Reading the interface between a minibinder and a Sel1 repeat protein

The target is a bacterial Sel1 repeat family protein, or possibly one domain of it.

Target sequence: MNFEEFKTSLSLQRPPENISAYLKALWFAGKDDWESSHHTAQDIHDKSGSWIHAYLHREEGDTFNANYWYNKAARRMPGYSVQQEWEEIVKELLDTGC

The starting design is an 89-residue minibinder: SKELLTEFEVNIGGVMVKVRAYRISEGKYLLDVDGTEDEGESEEHLLDLLAYILGGKFTEAIPEPSKSEMEEAKRQYKKAKRIVEEAVQ

Computed backbone of the complex, before any changes:
């Protein structure tokens, strides 16, 4: 699945069944379903999960909590928009086969 | 030269942290947190640096915080943020 196919999947009522938990979390975020996205991400305990957590708290405006998660991900909050960050995370996950 | 705008201490995760904010030039700032310096290219960037550096101090002090520890750290961060915001106006 490439990035354009992933974006097109946002028109579906449910996430594609054969994608990772990482991509499911981002699919829900792309649907503006913060709670399902956060619930999916909360059990992912690596740097990619931390990055998704940071993004979600940034998107909701909780900057300090977001930076706690950026620190755990060994990243910094970007200077570009939350939408551009969503695309970056999705592209990174697709490129690494997650 | 740089102009000291504010200097204060904040307790993050049980660790007292000294914060100094300076104006370098119009719209450019320097943030010093316990000797760690970084430049802000705008007020928004300066505040983002503050959040990031204090978040790092918190993560180092309490790697797996309780809900109450996170809430206390956020209160202390908001206090620091307000001090810096007022100083750069």

The site centres on a helical stretch of the target bearing Phe64, Asn67, Tyr68, Asn71 and Lys72, with Asp62 and Arg76 in the flanking loops. It offers aromatic rings and polar amides in the middle and charges at either end.

All structures and binding effects described here come from computer prediction, and none is a laboratory measurement. Each step makes one substitution in the parent, meaning the best design so far, and is compared with it.

1. Q: Binder Leu54, in helix 1, only grazes target Phe64. After L54F, does the binder hold the target more or less avidly? A: Apparently neither; predicted binding looks unchanged, and the parent stays. Phe54 does rest against Phe64, but several binder residues already surround that ring, so another may add little.

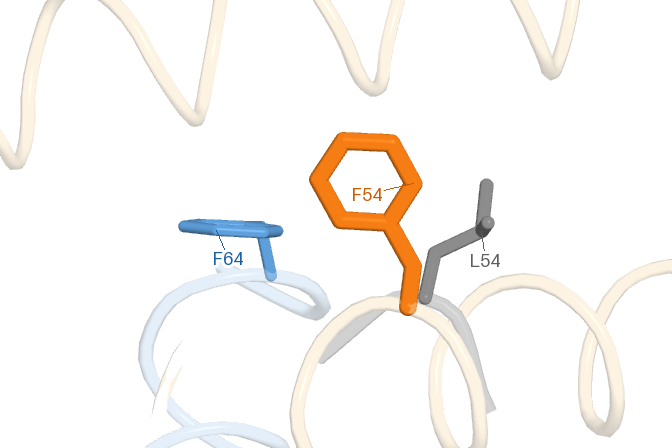
L54F beside target Phe64, with the old side chain in gray, the new one in orange and the target in blue. The close-ups each come from a single predicted structure, whose polar contacts are dashed; the text follows the consensus of the predictions, so the two can differ.

2. Q: Binder Tyr77, in helix 2, lies against target Phe64. Does Y77W help, hurt or make no difference? A: It is about neutral in the prediction, so Tyr77 stays. Tryptophan meets the same target ring, which suggests that the smaller aromatic side chain already supplies what this contact needs.

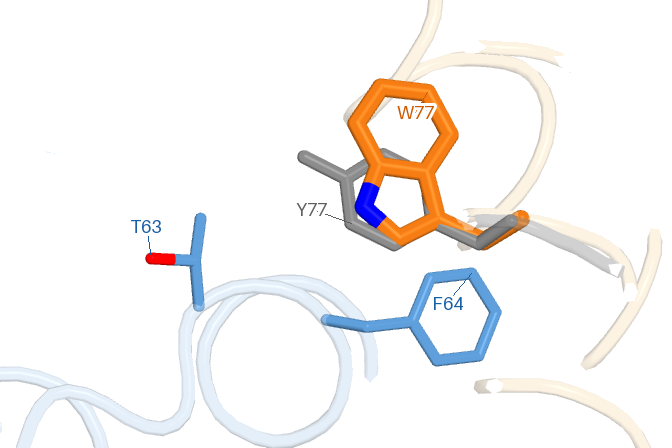
Y77W with target Thr63 and Phe64.

3. Q: Binder Met70, in helix 2, touches target Phe64 and Tyr68. Does binding drop with M70Q? A: No, it is predicted to hold steady, and the parent is retained. Gln70 gives up both rings and just brushes target Asn65, while binder Tyr52 gains a hydrogen bond to target Asn71. The gain may offset the loss, or the methionine contacts may count for little.

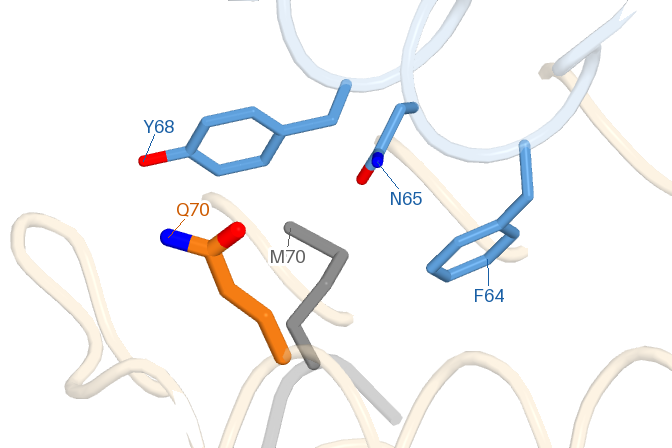
M70Q with target Phe64, Asn65 and Tyr68.

4. Q: Binder Tyr52, in helix 1, lies across target Asn67, Asn71 and Arg76, with a backbone hydrogen bond to Asn71. How does Y52V alter the interaction? A: The predicted interaction is greatly diminished, and valine is rejected. The variant cannot be placed reliably on the target. A short, branched side chain probably cannot span the surface that the ring covers.

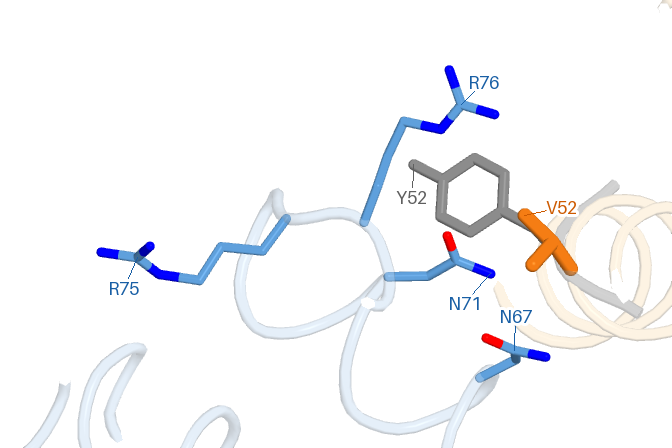
Y52V with target Asn67, Asn71, Arg75 and Arg76.

5. Q: Binder Asp48, in helix 1, makes glancing contact with target Asn67. Would D48N disrupt binding? A: No, it enhances predicted binding, and this variant becomes the parent. Asn48 settles against target Met77, and binder Ala51 now meets target Asn67. Asparagine is about the size of aspartate but uncharged, so it may shed water more easily and let this part of the helix sit snugly.

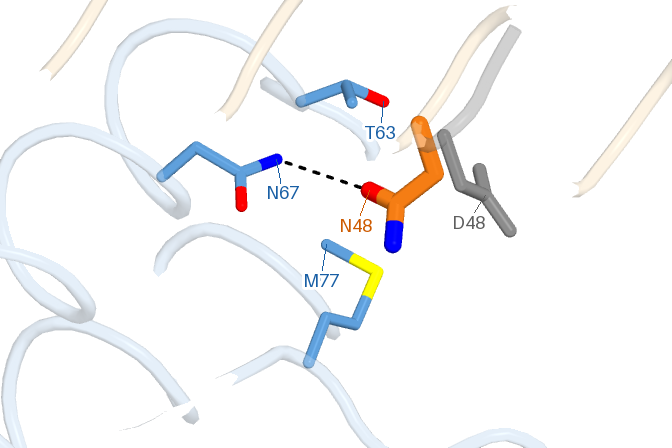
D48N with target Thr63, Asn67 and Met77.

6. Q: In the new parent, binder Tyr52 still covers target Asn67, Asn71 and Arg76. Does Y52Q compromise recognition? A: Yes, modelled recognition is severely compromised, so Tyr52 remains. No dependable bound arrangement emerges. Glutamine reaches farther than valine and can form hydrogen bonds, but these properties seem a poor replacement for a broad, rigid ring.

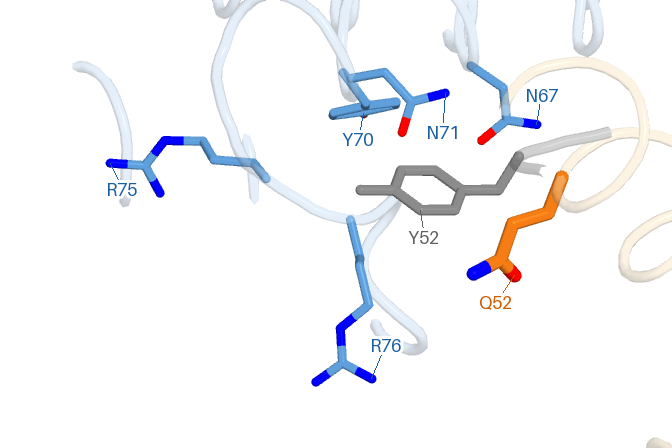
Y52Q with target Asn67, Tyr70, Asn71, Arg75 and Arg76.

7. Q: Binder Gly55, in helix 1, lightly touches target Phe64, Tyr68 and Asn71. After G55Y, is the target bound more or less avidly? A: Far less avidly, the prediction suggests, and glycine is kept. The variant finds no convincing fit. With three target residues already close to a position that has no side chain, there is probably no room for tyrosine.

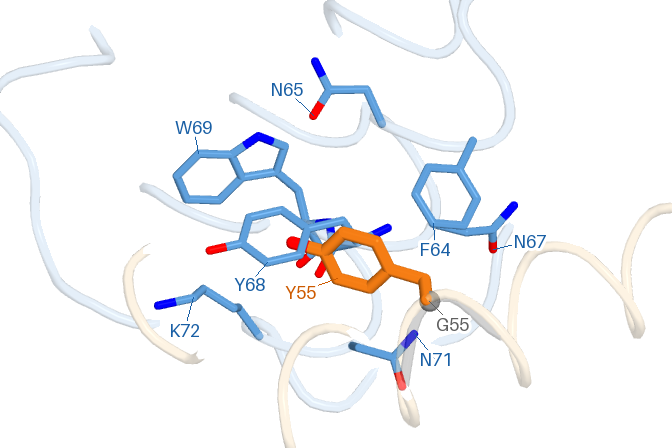
G55Y overlaid on the parent's pose, with target residues including Phe64, Asn67, Tyr68 and Asn71.

8. Q: Binder Ala51, in helix 1, sets its methyl group against target Asn67. Is A51Y helpful, harmful or neutral? A: It hurts predicted binding badly and is dropped. The binder's position on the target becomes uncertain. Alanine likely suits a narrow gap between the helices, which a large ring would force open.

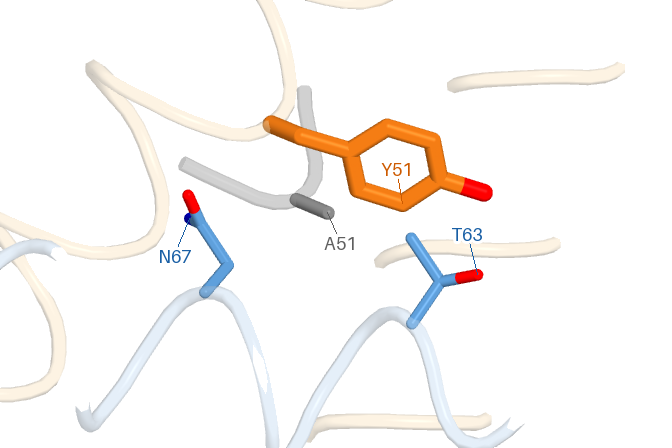
A51Y with target Thr63 and Asn67.

9. Q: Binder Gly56, in helix 1, just reaches target Asn71. Does binding drop in the G56T variant? A: Yes, computed binding drops steeply, and the parent stands. There is no trustworthy complex to inspect. Threonine branches right beside the backbone, so it may crowd the target or strain the binder's own helix.

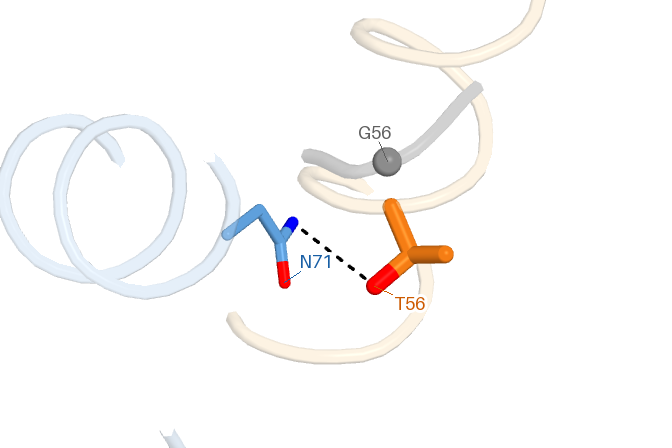
G56T with target Asn71.

10. Q: Binder Met70 now contacts target Phe64, Asn65 and Tyr68. What does M70V do to the interaction? A: The interaction is predicted to be diminished, so methionine stays. The variant lacks a well-defined docking position. Since glutamine is tolerated here, the likely need is for a long, flexible side chain that suits a helix, whereas valine is short and favors helices less.

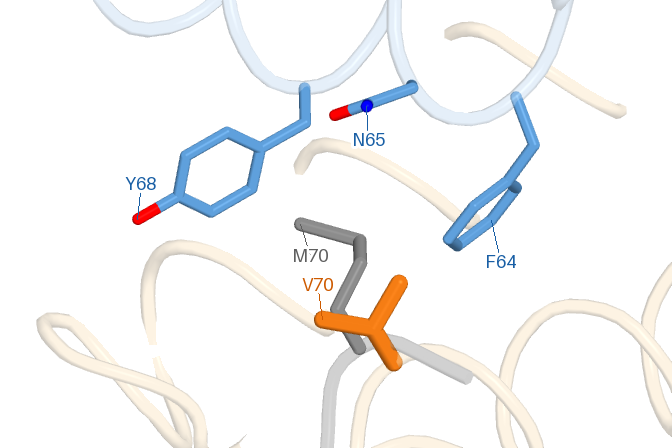
M70V with target Phe64, Asn65 and Tyr68.

11. Q: Binder Thr59, in helix 1, leans on target Tyr68. Would T59L disrupt binding? A: No, it greatly enhances modelled binding and joins D48N in the parent. Leu59 keeps Tyr68 and also reaches target Asn71 and Lys72, although binder Pro63 loses its backbone hydrogen bond to Lys72. The longer nonpolar side chain probably covers the ring and the lysine's hydrocarbon stem well enough to outweigh that loss.

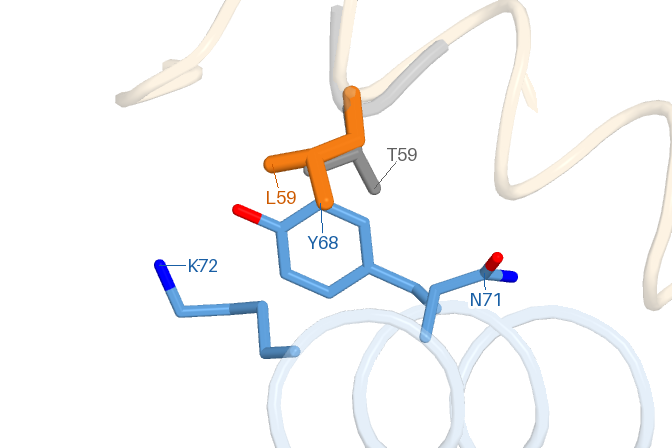
T59L with target Tyr68, Asn71 and Lys72.

12. Q: Binder Tyr52 now rests on target Asn67, Tyr70, Asn71 and Arg76. Does Y52F compromise recognition? A: No, predicted recognition is essentially unaffected, and the parent keeps tyrosine. Phe52 preserves all these contacts and the backbone hydrogen bond to Asn71. Set beside the valine and glutamine results, this suggests that the ring matters much more than its hydroxyl.

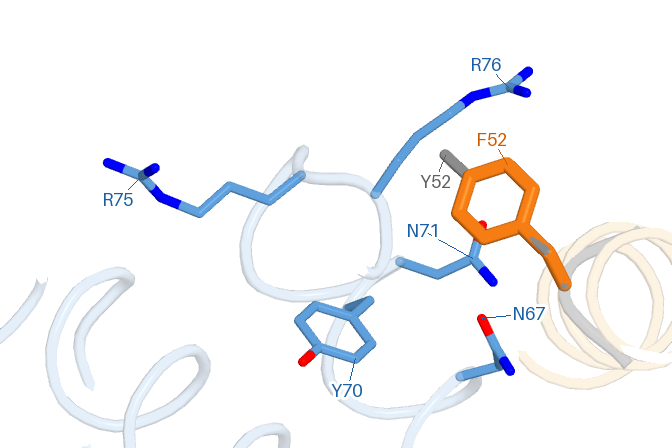
Y52F with target Asn67, Tyr70, Asn71, Arg75 and Arg76.

13. Q: Binder Asp38, on strand 4, forms a salt bridge with target Arg76. After D38Y, does the binder hold on more or less avidly? A: Less avidly, it seems from the prediction, so Asp38 is retained. Tyr38 makes no lasting contact with the target. The likely cost is the lost charge pair, which a neutral ring cannot supply.

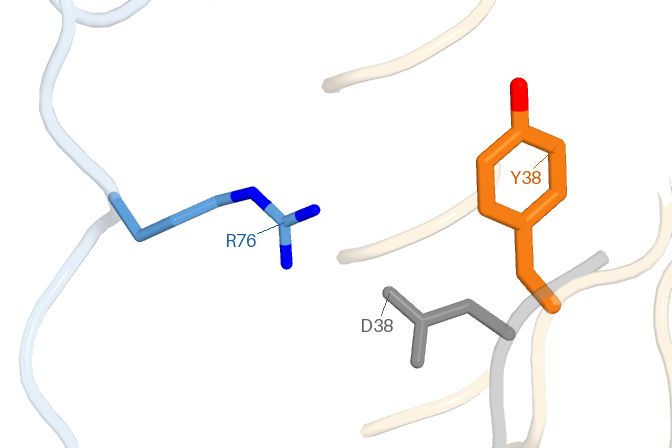
D38Y with target Arg76.

14. Q: Binder Ile53, in helix 1, has no consistent contact with the target. How does I53Y rate: helpful, harmful or neutral? A: It helps predicted binding and is carried into the parent. Tyr53 forms a hydrogen bond with target Arg76. Elsewhere, binder Met70 picks up target Asn65 again, while binder Ile12 and Tyr52 lose contact with target Phe64 and Tyr70, respectively. The benefit plausibly comes from tyrosine's reach and polar tip, both of which isoleucine lacks.

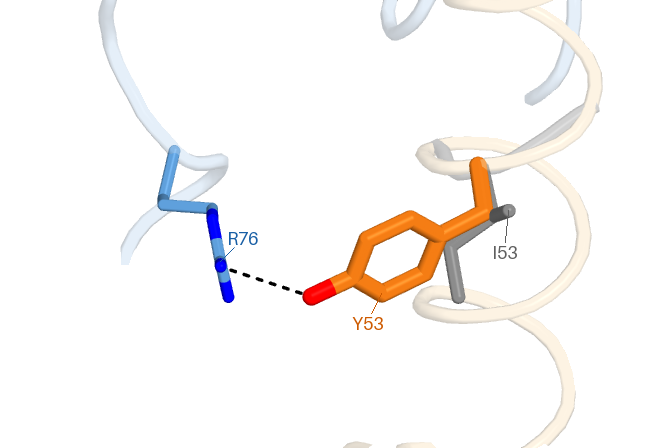
I53Y with target Arg76.

15. Q: Binder Tyr52 lies over target Asn67, Asn71 and Arg76, and now also hydrogen bonds to that arginine. Does binding drop with Y52E? A: Yes, it is predicted to drop sharply, and the parent is unchanged. Glu52 keeps the backbone bond to Asn71 and forms a salt bridge with Arg76, but the ring's packing is gone. Binder Asn48 and Ala51 also lose their hydrogen bond and packing, respectively, with Asn67, and binder Tyr53 loses its bond to Arg76. One new charge pair apparently cannot replace a ring that helps seat its neighbours.

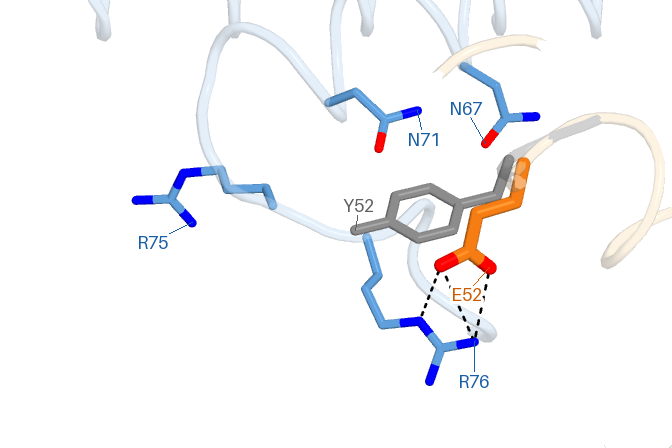
Y52E with target Asn67, Asn71, Arg75 and Arg76.

16. Q: Binder Leu54 still only skims target Phe64. How does L54R change the interaction? A: The computed interaction is much diminished, and leucine stays. No reliable complex is obtained, so contacts cannot show why. Because phenylalanine is tolerated, charge is a likelier problem than size: arginine may sit poorly in nonpolar surroundings, whether at the interface or within the binder.

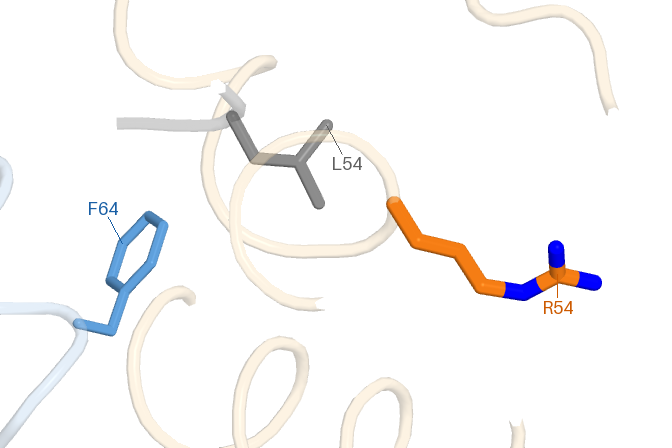
L54R overlaid on the parent's pose, with target Phe64.

17. Q: Binder Tyr77 continues to press on target Phe64. Would Y77F disrupt binding? A: No, predicted binding looks undisturbed, and the parent is kept. Phe77 makes the same contact. Tyrosine, tryptophan and phenylalanine all fare similarly here, suggesting that an aromatic face is enough and the hydroxyl is dispensable.

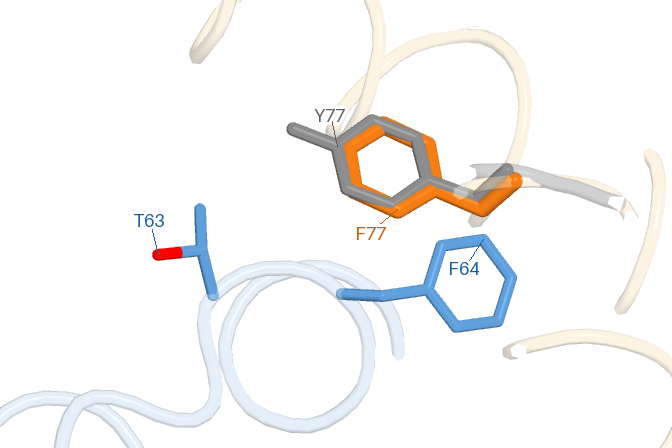
Y77F with target Thr63 and Phe64.

The best design overall is the variant from step 14, which carries D48N, I53Y and T59L. It is predicted to bind far better than the starting design, and its interface is modelled with confidence.

Final sequence: SKELLTEFEVNIGGVMVKVRAYRISEGKYLLDVDGTEDEGESEEHLLNLLAYYLGGKFLEAIPEPSKSEMEEAKRQYKKAKRIVEEAVQ

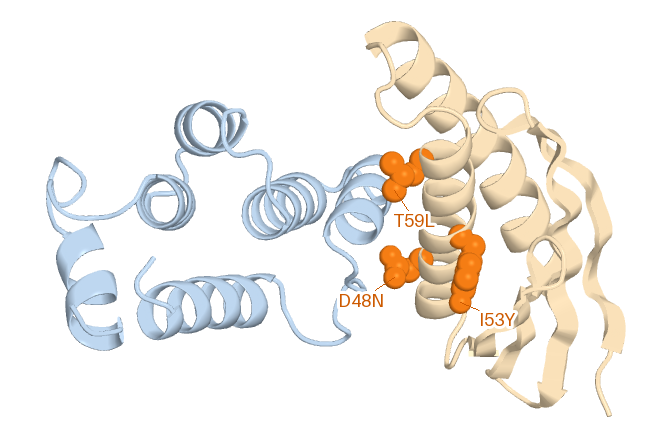
The whole final complex, with the target in pale blue, the binder in pale orange and the side chains from D48N, I53Y and T59L as orange spheres.

What does this target want from a binder? The predictions favor nonpolar cover for target Phe64 and Tyr68. Binder Phe58 and Met70 touch both rings, Ala73, Lys74 and Tyr77 meet Phe64, and Leu59 and Pro65 meet Tyr68. Leucine is strongly preferred to threonine at binder position 59, where it also reaches target Asn71 and Lys72. On the binder, position 77 accepts any of the three aromatics tried, position 70 accepts methionine or glutamine, and position 54 accepts leucine or phenylalanine.

Along the polar part of the site, the predictions favor an aromatic ring at binder position 52, lying across target Asn67, Asn71 and Arg76, with very small residues at binder positions 51, 55 and 56. They also favor a neutral amide at binder position 48, beside target Asn67 and Met77. Target Arg76 is best served by a salt bridge from binder Asp38 together with a hydrogen bond from binder Tyr53. At the other end, binder Lys74 pairs with target Asp62, though no step tests that pair.

The changes that the predictions disfavor in the binder are removing the ring at 52, even in exchange for a salt bridge, adding bulk at 51, 55 or 56, placing arginine at 54 or valine at 70, and giving up the acid at 38.